The target is a bacterial DUF3848 domain-containing protein.

Target sequence: MENLTLEKRQLCDIQGRLFELALTTGLDCPAFIESFMNSKTAAALDDVYDRLQWAGEEYILEELNDEVCGLKKAGATYSLEIMYWTGYTYRYWHYYTGEYSHEIFKIADAETMSECWPGFHTLDVTMAIDDLKEIYKQKCKEKKLL

Starting minibinder: SERRFRRLFVRLLRLILLVRDALRGGPSAEDRDELEDLVEEIEDALDRIFRPDADGDLDDIEAYVDELAEAAVRLLRRIARQQ

In silico complex, binder last:
């Protein structure tokens, strides 16, 4: 039920736009998402780091590209809508639960987000996040019983 | 109906994620082929629940999901025994 501050909502939007930018600049979408969520660049956004807020998605992409020395181009893509929703939802998730980007990605990787989008994109973001965490928990329990 | 759709969707998501974990585990070529066939069948079921006419088809879709869940459990248990 907690509403995010305007600054945090703006960062969610910036991360959504960052993910869109990865698509429109021709990057492989799953590889981009994995690289970003496990990056020091994403970790800086997880901490209070207000310079990235001012720079926007283009600066953040440049930071990531410099960090990883090149991002995979041409390959698998997701729709623009999936990319925006995924980026937005991951950032919101950090603010909602306090989990770091790399922890979030272990719970719901790029493929999980793309597959859940048709059913989850219309939900309140916190409901989608709660459902994703429950799906992960139940999957882990079922895997142990095998 | 909206609640039933969501339960089926969540069931299918859990199944496909379990099957994909098994694929990442490096199964035999035969097991990999069977797991990939299951992924395709689960994806087909996911597509069916989002069709405009899915509401009139929910009993059939749920029966198919039950069959997929049973097939997945049998295959995953067989693979687990091989390690």
């Amino acid at each position: 039920m907690e509403n995010l501050t305007l600054e945090k909502r703006q960062l969610c939007d910036i991360q959504g736009r960052l993910f869109e930018l990865a698509l429109t600049t021709g990057l492989d979408c799953p590889a981009f998402i994995e690289s970003f969520m496990n990056s020091k660049t994403a970790a800086a956004l997880d901490d209070v780091y207000d310079r990235l807020q001012w720079a926007g998605e283009e600066y953040i992409l440049e930071e990531l590209n410099d960090e990883v020395c090149g991002l995979k181009k041409a390959g698998a893509t997701y729709s623009l809508e999936i990319m925006y929703w995924t980026g937005y939802t991951y950032r919101y998730w950090h603010y909602y639960t306090g989990e770091y980007s790399h922890e979030i990605f272990k719970i719901a990787d790029a493929e999980t987000m793309s597959e859940c989008w048709p059913g989850f994109h219309t939900l309140d973001v916190t409901m989608a996040i709660d459902d994703l965490k429950e799906i992960y928990k139940q999957k882990c329990k079922e895997k142990k019983l095998l | 109906s909206e609640r039933r759709f969501r339960r089926l969707f969540v069931r299918l998501l859990r199944l496909i994620l379990l099957v994909r974990d098994a694929l990442r585990g490096g199964p035999s070529a035969e097991d990999r082929d069977e797991l990939e066939d299951l992924v395709e069948e689960i994806e087909d079921a996911l597509d069916r629940i989002f069709r405009p006419d899915a509401d009139g088809d929910l009993d059939d879709i749920e029966a198919y999901v039950d069959e997929l869940a049973e097939a997945a459990v049998r295959l995953l248990r067989r693979i687990a025994r091989q390690q």

All structures and binding effects here were predicted by computation, not measured in experiments.

The first trial, R20Q+L76V, was predicted to diminish binding sharply. R20, on the binder's first helix, had formed salt bridges with the target's E111 and E115, while L76, on the third helix, rested against target L146. The variant could not be placed reliably on the target. Losing a positive charge beside two glutamates was a plausible cause, though the shorter valine may also have mattered.

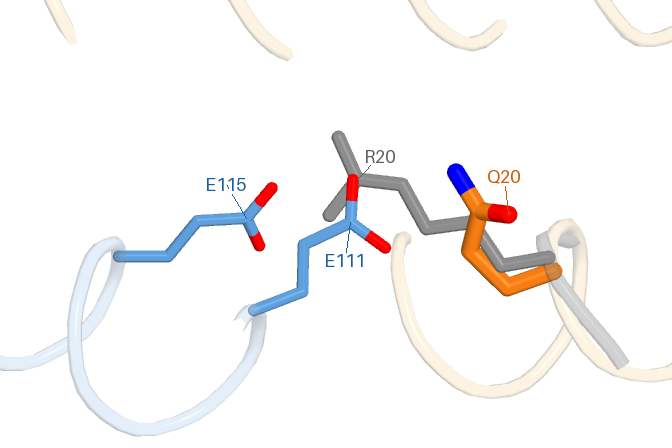
R20Q overlaid on the parent sequence's pose, with the old side chain gray, the new one orange, and target E111 and E115 blue. These views use one predicted model apiece and draw its polar contacts as dashes; the discussion ignores those that don't recur across predictions.

R14K+R20W was expected to be a much weaker binder. On the first helix, R14 had lain against target Q138 and paired with E142. Lysine kept that charge with less reach, while tryptophan removed the charge facing target E111 and E115. No dependable complex emerged to show which mattered more.

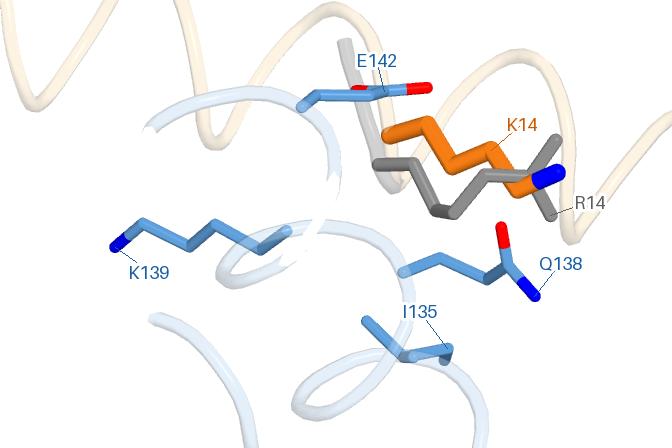
R14K beside target I135, Q138, K139 and E142.

With R6I+R24I, predicted binding diminished greatly. These arginines, near opposite ends of the first helix, had paired with target D131 and D109, respectively. Isoleucine cannot form salt bridges, which may explain why the binder's position became uncertain.

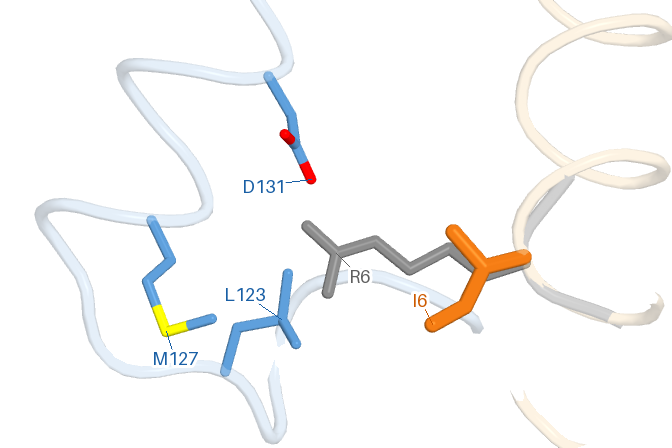
R6I overlaid on the parent sequence's pose, near target L123, M127 and D131.

Next came L13M+L17I, expected to be a far weaker binder. Midway along the first helix, M13 kept leucine's contacts with target E115 and C116, while position 17 switched from target T112 to K139. The binder's V10 traded target I135 for F120 and D131, and its R24 lost a salt bridge. Both edits preserved hydrophobicity, suggesting that side-chain shape also mattered here.

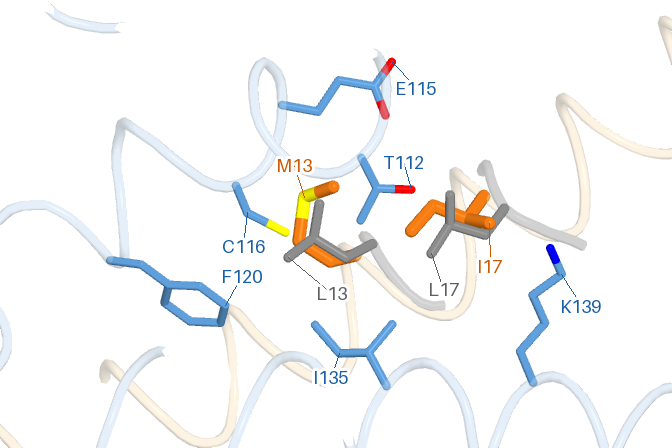
L13M+L17I among target T112, E115, C116, F120, I135 and K139.

R6V+I16N was predicted to diminish binding severely. Valine removed the charge that paired with target D131, and asparagine put a polar group where I16 had grazed target E115. Without a trustworthy model of the complex, the new contacts were unknown.

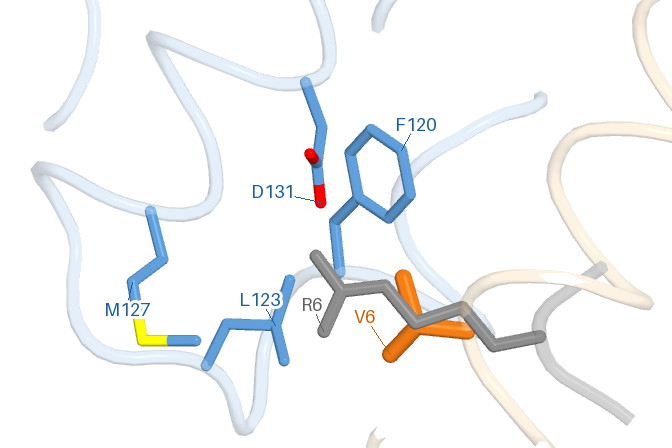
R6V near target F120, L123, M127 and D131.

The D21Y+E43R variant was expected to be a weaker binder. On the second helix, R43 turned a like-charge encounter with target E115 into a salt bridge. On the first, however, D21's salt bridges to target K139 and K143 gave way to tyrosine touching only K143, and the binder's L18 lost both lysines. Those losses probably outweighed the new pairing.

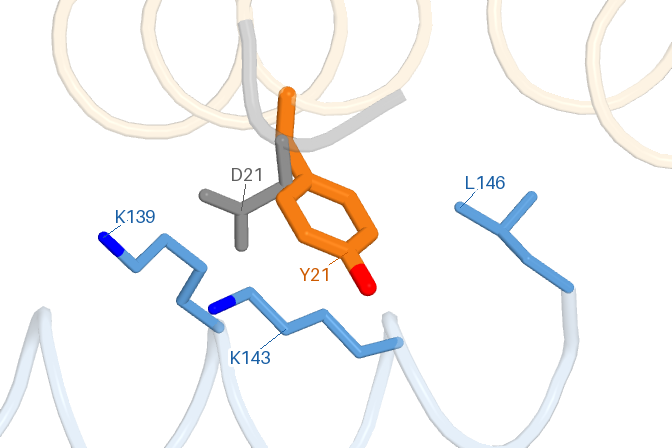
D21Y beside target K139, K143 and L146.

F5Y+R14T was predicted to boost binding, and it replaced the starting design as the parent sequence. T14 gave up arginine's salt bridge to target E142 but hydrogen-bonded to Q138 and nestled against Q138 and K139. The binder's R6 gained contact with target M127, and its V10 with D131 and E134. A compact side chain at 14 may have let the helix settle better. Position 5 had no lasting target contact before or after, although its contribution could not be separated.

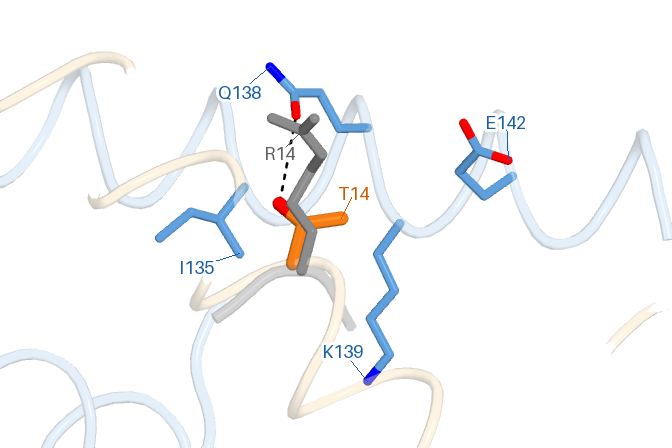
R14T beside target I135, Q138, K139 and E142.

Against this new parent sequence, T14L+F50Q diminished predicted binding. Leucine still touched target Q138 and K139 but lacked threonine's hydrogen-bonding hydroxyl. On the second helix, F50 had covered target P118 and G119, whereas glutamine reached only P118. The contacts just gained by the binder's R6 and V10 also disappeared, so either edit may have loosened the fit.

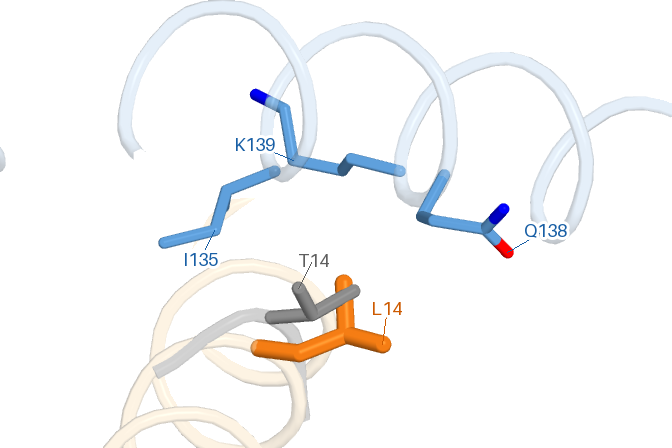
T14L beside target I135, Q138 and K139.

A much weaker binder was expected from R6V+D21S. R6 had stretched along target L123 and M127 and paired with D131, but valine only brushed L123 and D131. Serine made no lasting contact where D21 had engaged target K139 and K143. The first helix appeared to have lost a charged anchor toward each end.

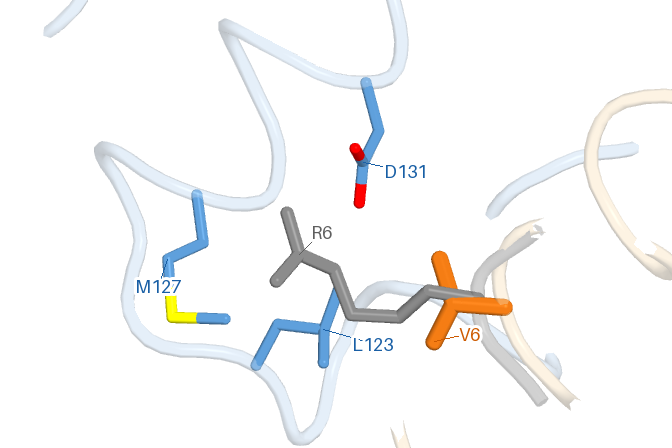
R6V near target L123, M127 and D131.

R6V+T14W was also predicted to diminish binding steeply. The salt bridge to target D131 was again forfeited, and tryptophan may have been too bulky for threonine's place against target Q138 and K139. The binder's placement was too uncertain to confirm any crowding.

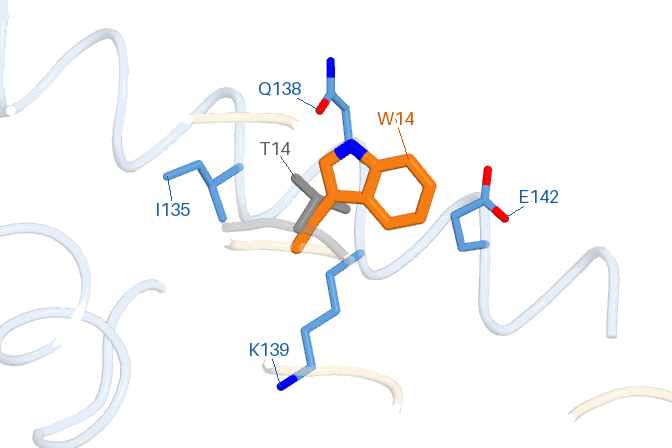
T14W beside target I135, Q138, K139 and E142.

L76I+A80R gave what was expected to be a weaker binder. Both new side chains sat on the third helix and touched target L146, which A80 had only skimmed. The binder's V73 reached L146 too, and its R77 hydrogen-bonded to the backbone of target L145, while its L17 lost target E111. These changes, mostly gains, did not readily explain the result.

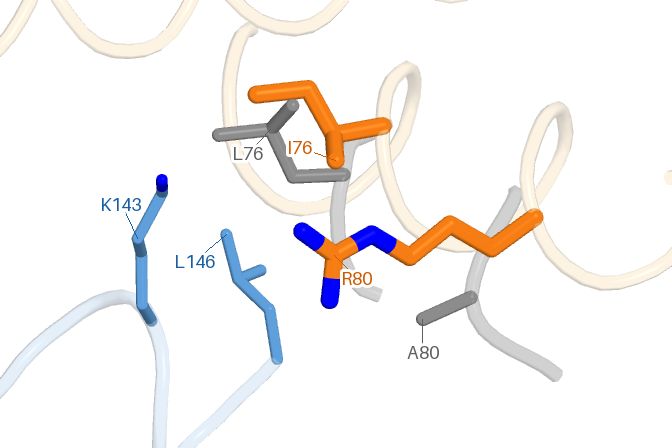
L76I+A80R near target K143 and L146.

For V10W+L13N, the prediction was greatly diminished binding. V10 had fitted against target D131, E134 and I135, and L13 against E115, C116, F120 and I135. No convincing bound arrangement was found. A large ring in valine's space and a polar amide on a largely hydrophobic patch could each have disrupted the middle of the interface.

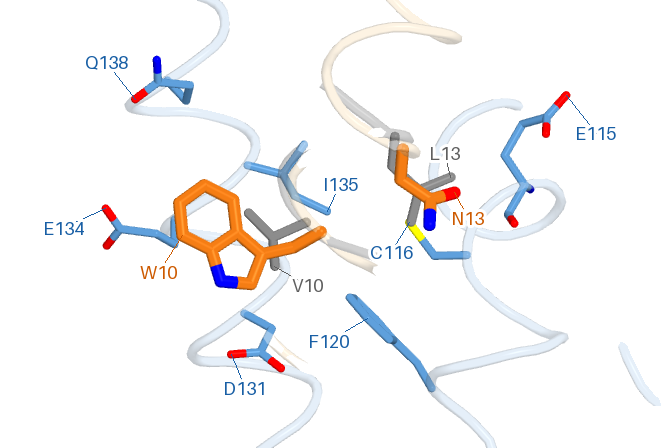
V10W+L13N among target E115, C116, F120, D131, E134, I135 and Q138.

I16L+V73R was expected to be a stronger binder, and both edits joined the parent sequence. L16 leaned on target E115, where isoleucine had made no consistent contact. On the third helix, V73 had scarcely reached target E142, but the longer, positive arginine formed a salt bridge with it. That gave E142 back the kind of partner it had lost with R14T, though either edit could have supplied the benefit.

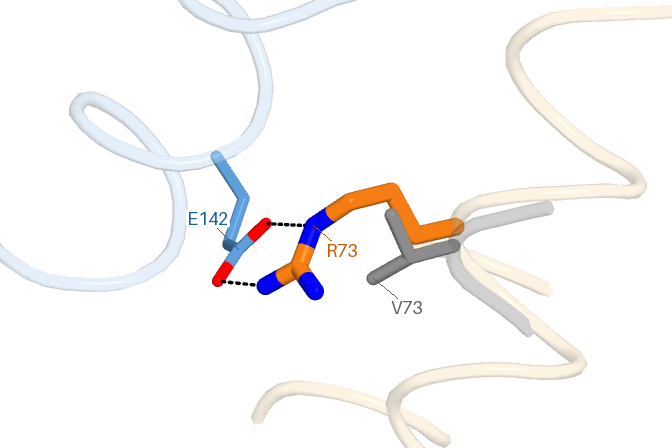
V73R beside target E142.

E40A+A80K left predicted binding essentially unchanged and was not kept. Position 40, on the second helix, did not engage the target in either form. K80 lay against target L146 and hydrogen-bonded to its backbone, but extra contact at the very end of the target chain seemed to be worth little.

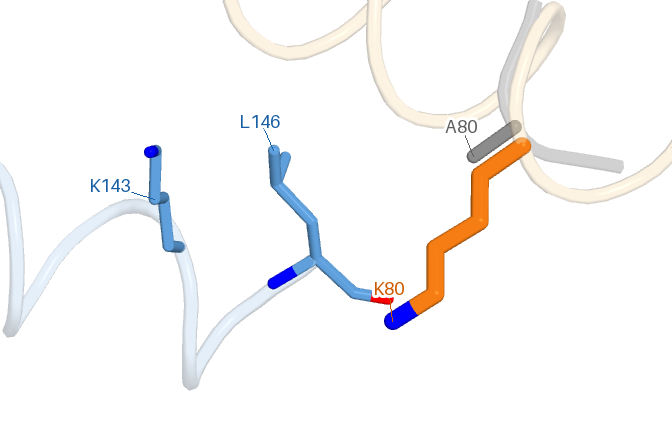
A80K near target K143 and L146.

The T14N+R77F trial was predicted to diminish binding substantially. T14 had sat against target Q138 and K139, and R77, on the third helix, against L146. Asparagine is polar like threonine but lacks its methyl branch, and phenylalanine replaced a flexible charged group with a rigid ring. The complex could not be modelled reliably, leaving the cause open.

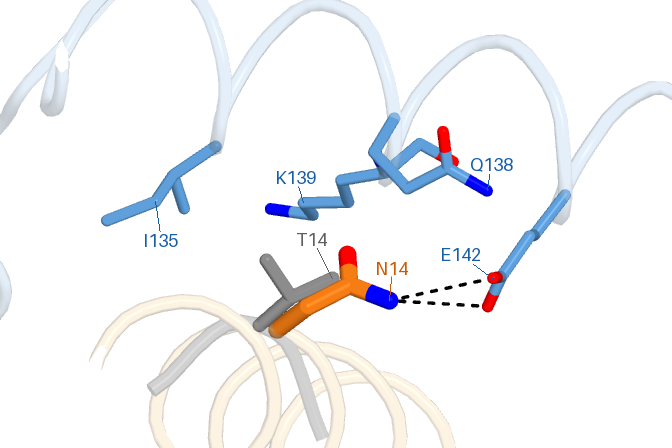
T14N beside target I135, Q138, K139 and E142.

L13M+L18Y was expected to make a far weaker binder. Methionine kept target C116 and I135 but exchanged F120 for E115. Further along the first helix, Y18 reached target L146 at the expense of K139, and the binder's D21 lost its salt bridge to target K143. The leucines may simply have fitted these sites better than a longer chain or a broad ring.

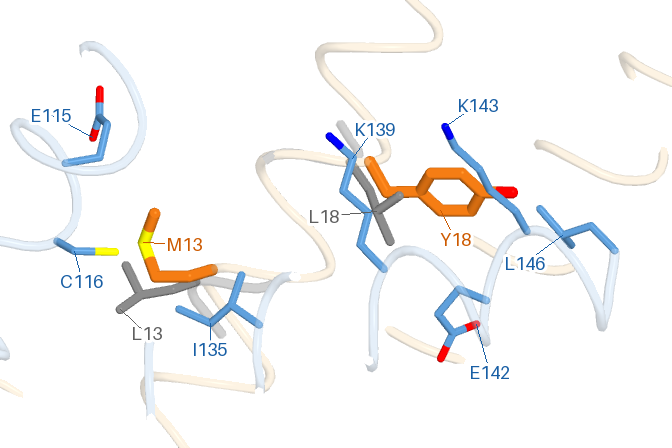
L13M+L18Y among target E115, C116, I135, K139, E142, K143 and L146.

R6E+L13H diminished predicted binding by a wide margin. Glutamate put a negative charge next to target D131, turning an attraction into a likely repulsion, and lost arginine's contacts with L123 and M127. The more polar histidine at 13 still met target C116 and I135, but no longer F120.

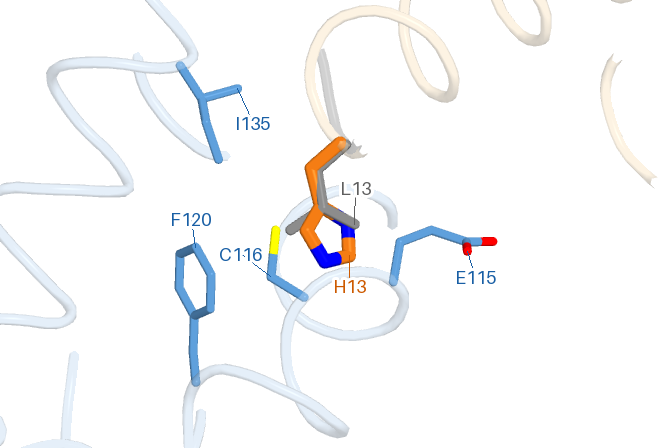
L13H among target E115, C116, F120 and I135.

With L17F+L76Q, a weaker binder was expected. L17 had touched target T112 and K139, whereas phenylalanine left K139 and spread over E111, T112, E115 and I135. Q76 stayed against target L146, and the binder's R20 gained a salt bridge to target E111. The added contacts did not account for the outcome; perhaps the ring fitted awkwardly, or polar glutamine was a poor partner for leucine.

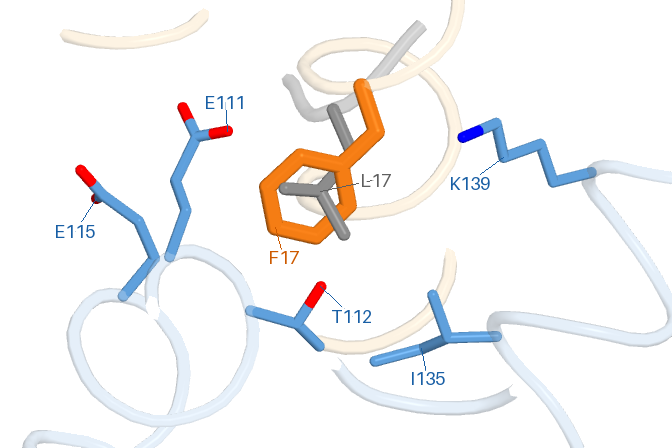
L17F among target E111, T112, E115, I135 and K139.

F9M+E43Y was predicted to boost binding, and both edits were kept. On the first helix, flexible methionine settled onto target G119 and F120, which F9 had only grazed in the parent sequence. On the second, E43 had made no stable contact, while tyrosine lay against target E115 and hydrogen-bonded to it. Closer packing and a neutral hydrogen-bond donor near that glutamate may both have helped.

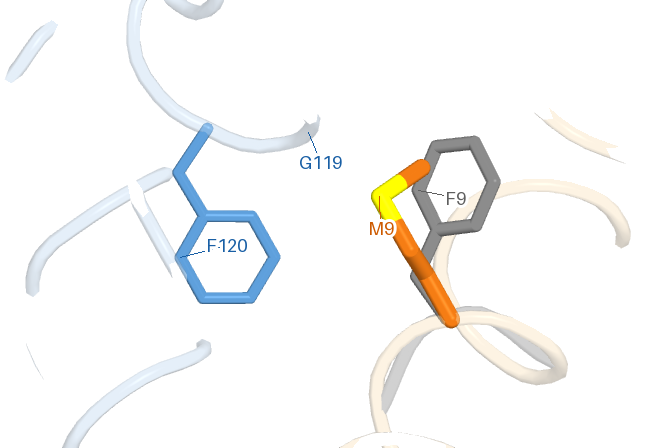
F9M beside target G119 and F120.

The best design overall carried F5Y+F9M+R14T+I16L+E43Y+V73R and was expected to be a much stronger binder than the starting design.

Its sequence: SERRYRRLMVRLLTLLLLVRDALRGGPSAEDRDELEDLVEEIYDALDRIFRPDADGDLDDIEAYVDELAEAARRLLRRIARQQ

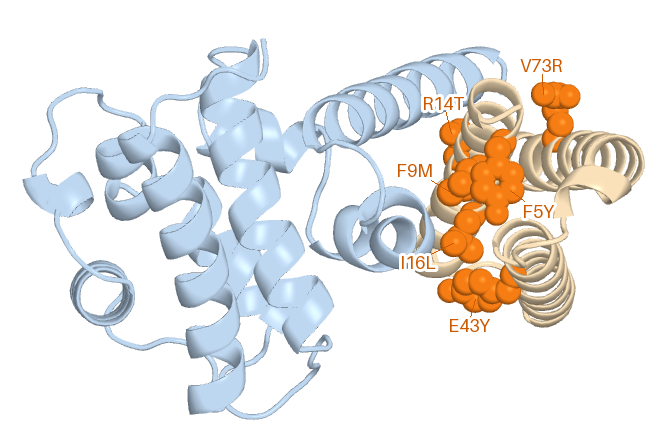
The final complex, with the target pale blue, the binder pale orange, and side chains that differ from the start as orange spheres.

For this target, the predictions favored a first helix with a hydrophobic middle and charges toward either end. In the middle, the binder's M9, V10, L13, L16, L17 and L18 covered a surface running from target G119 and F120 through C116 and I135 to K139 and K143, with a compact threonine at 14 against target Q138. Around them, binder R6 paired with target D131, binder R20 and R24 with target E115 and E111, and binder D21 with target K139 and K143. The other helices supplied a tyrosine at 43 for target E115, a phenylalanine at 50 for P118 and G119, an arginine at 73 for E142, and L76 and R77 against target L146.

The predictions disfavored variants that removed the binder's charges at 6, 20 or 21, replaced L13 or L76, or put aromatic rings at 10, 14, 17 or 18. Extra contacts with the target's tail brought no predicted gain. Because every edit was tested alongside another, these preferences are inferences, best supported where they recurred: keep arginine at 6 and leucine at 13.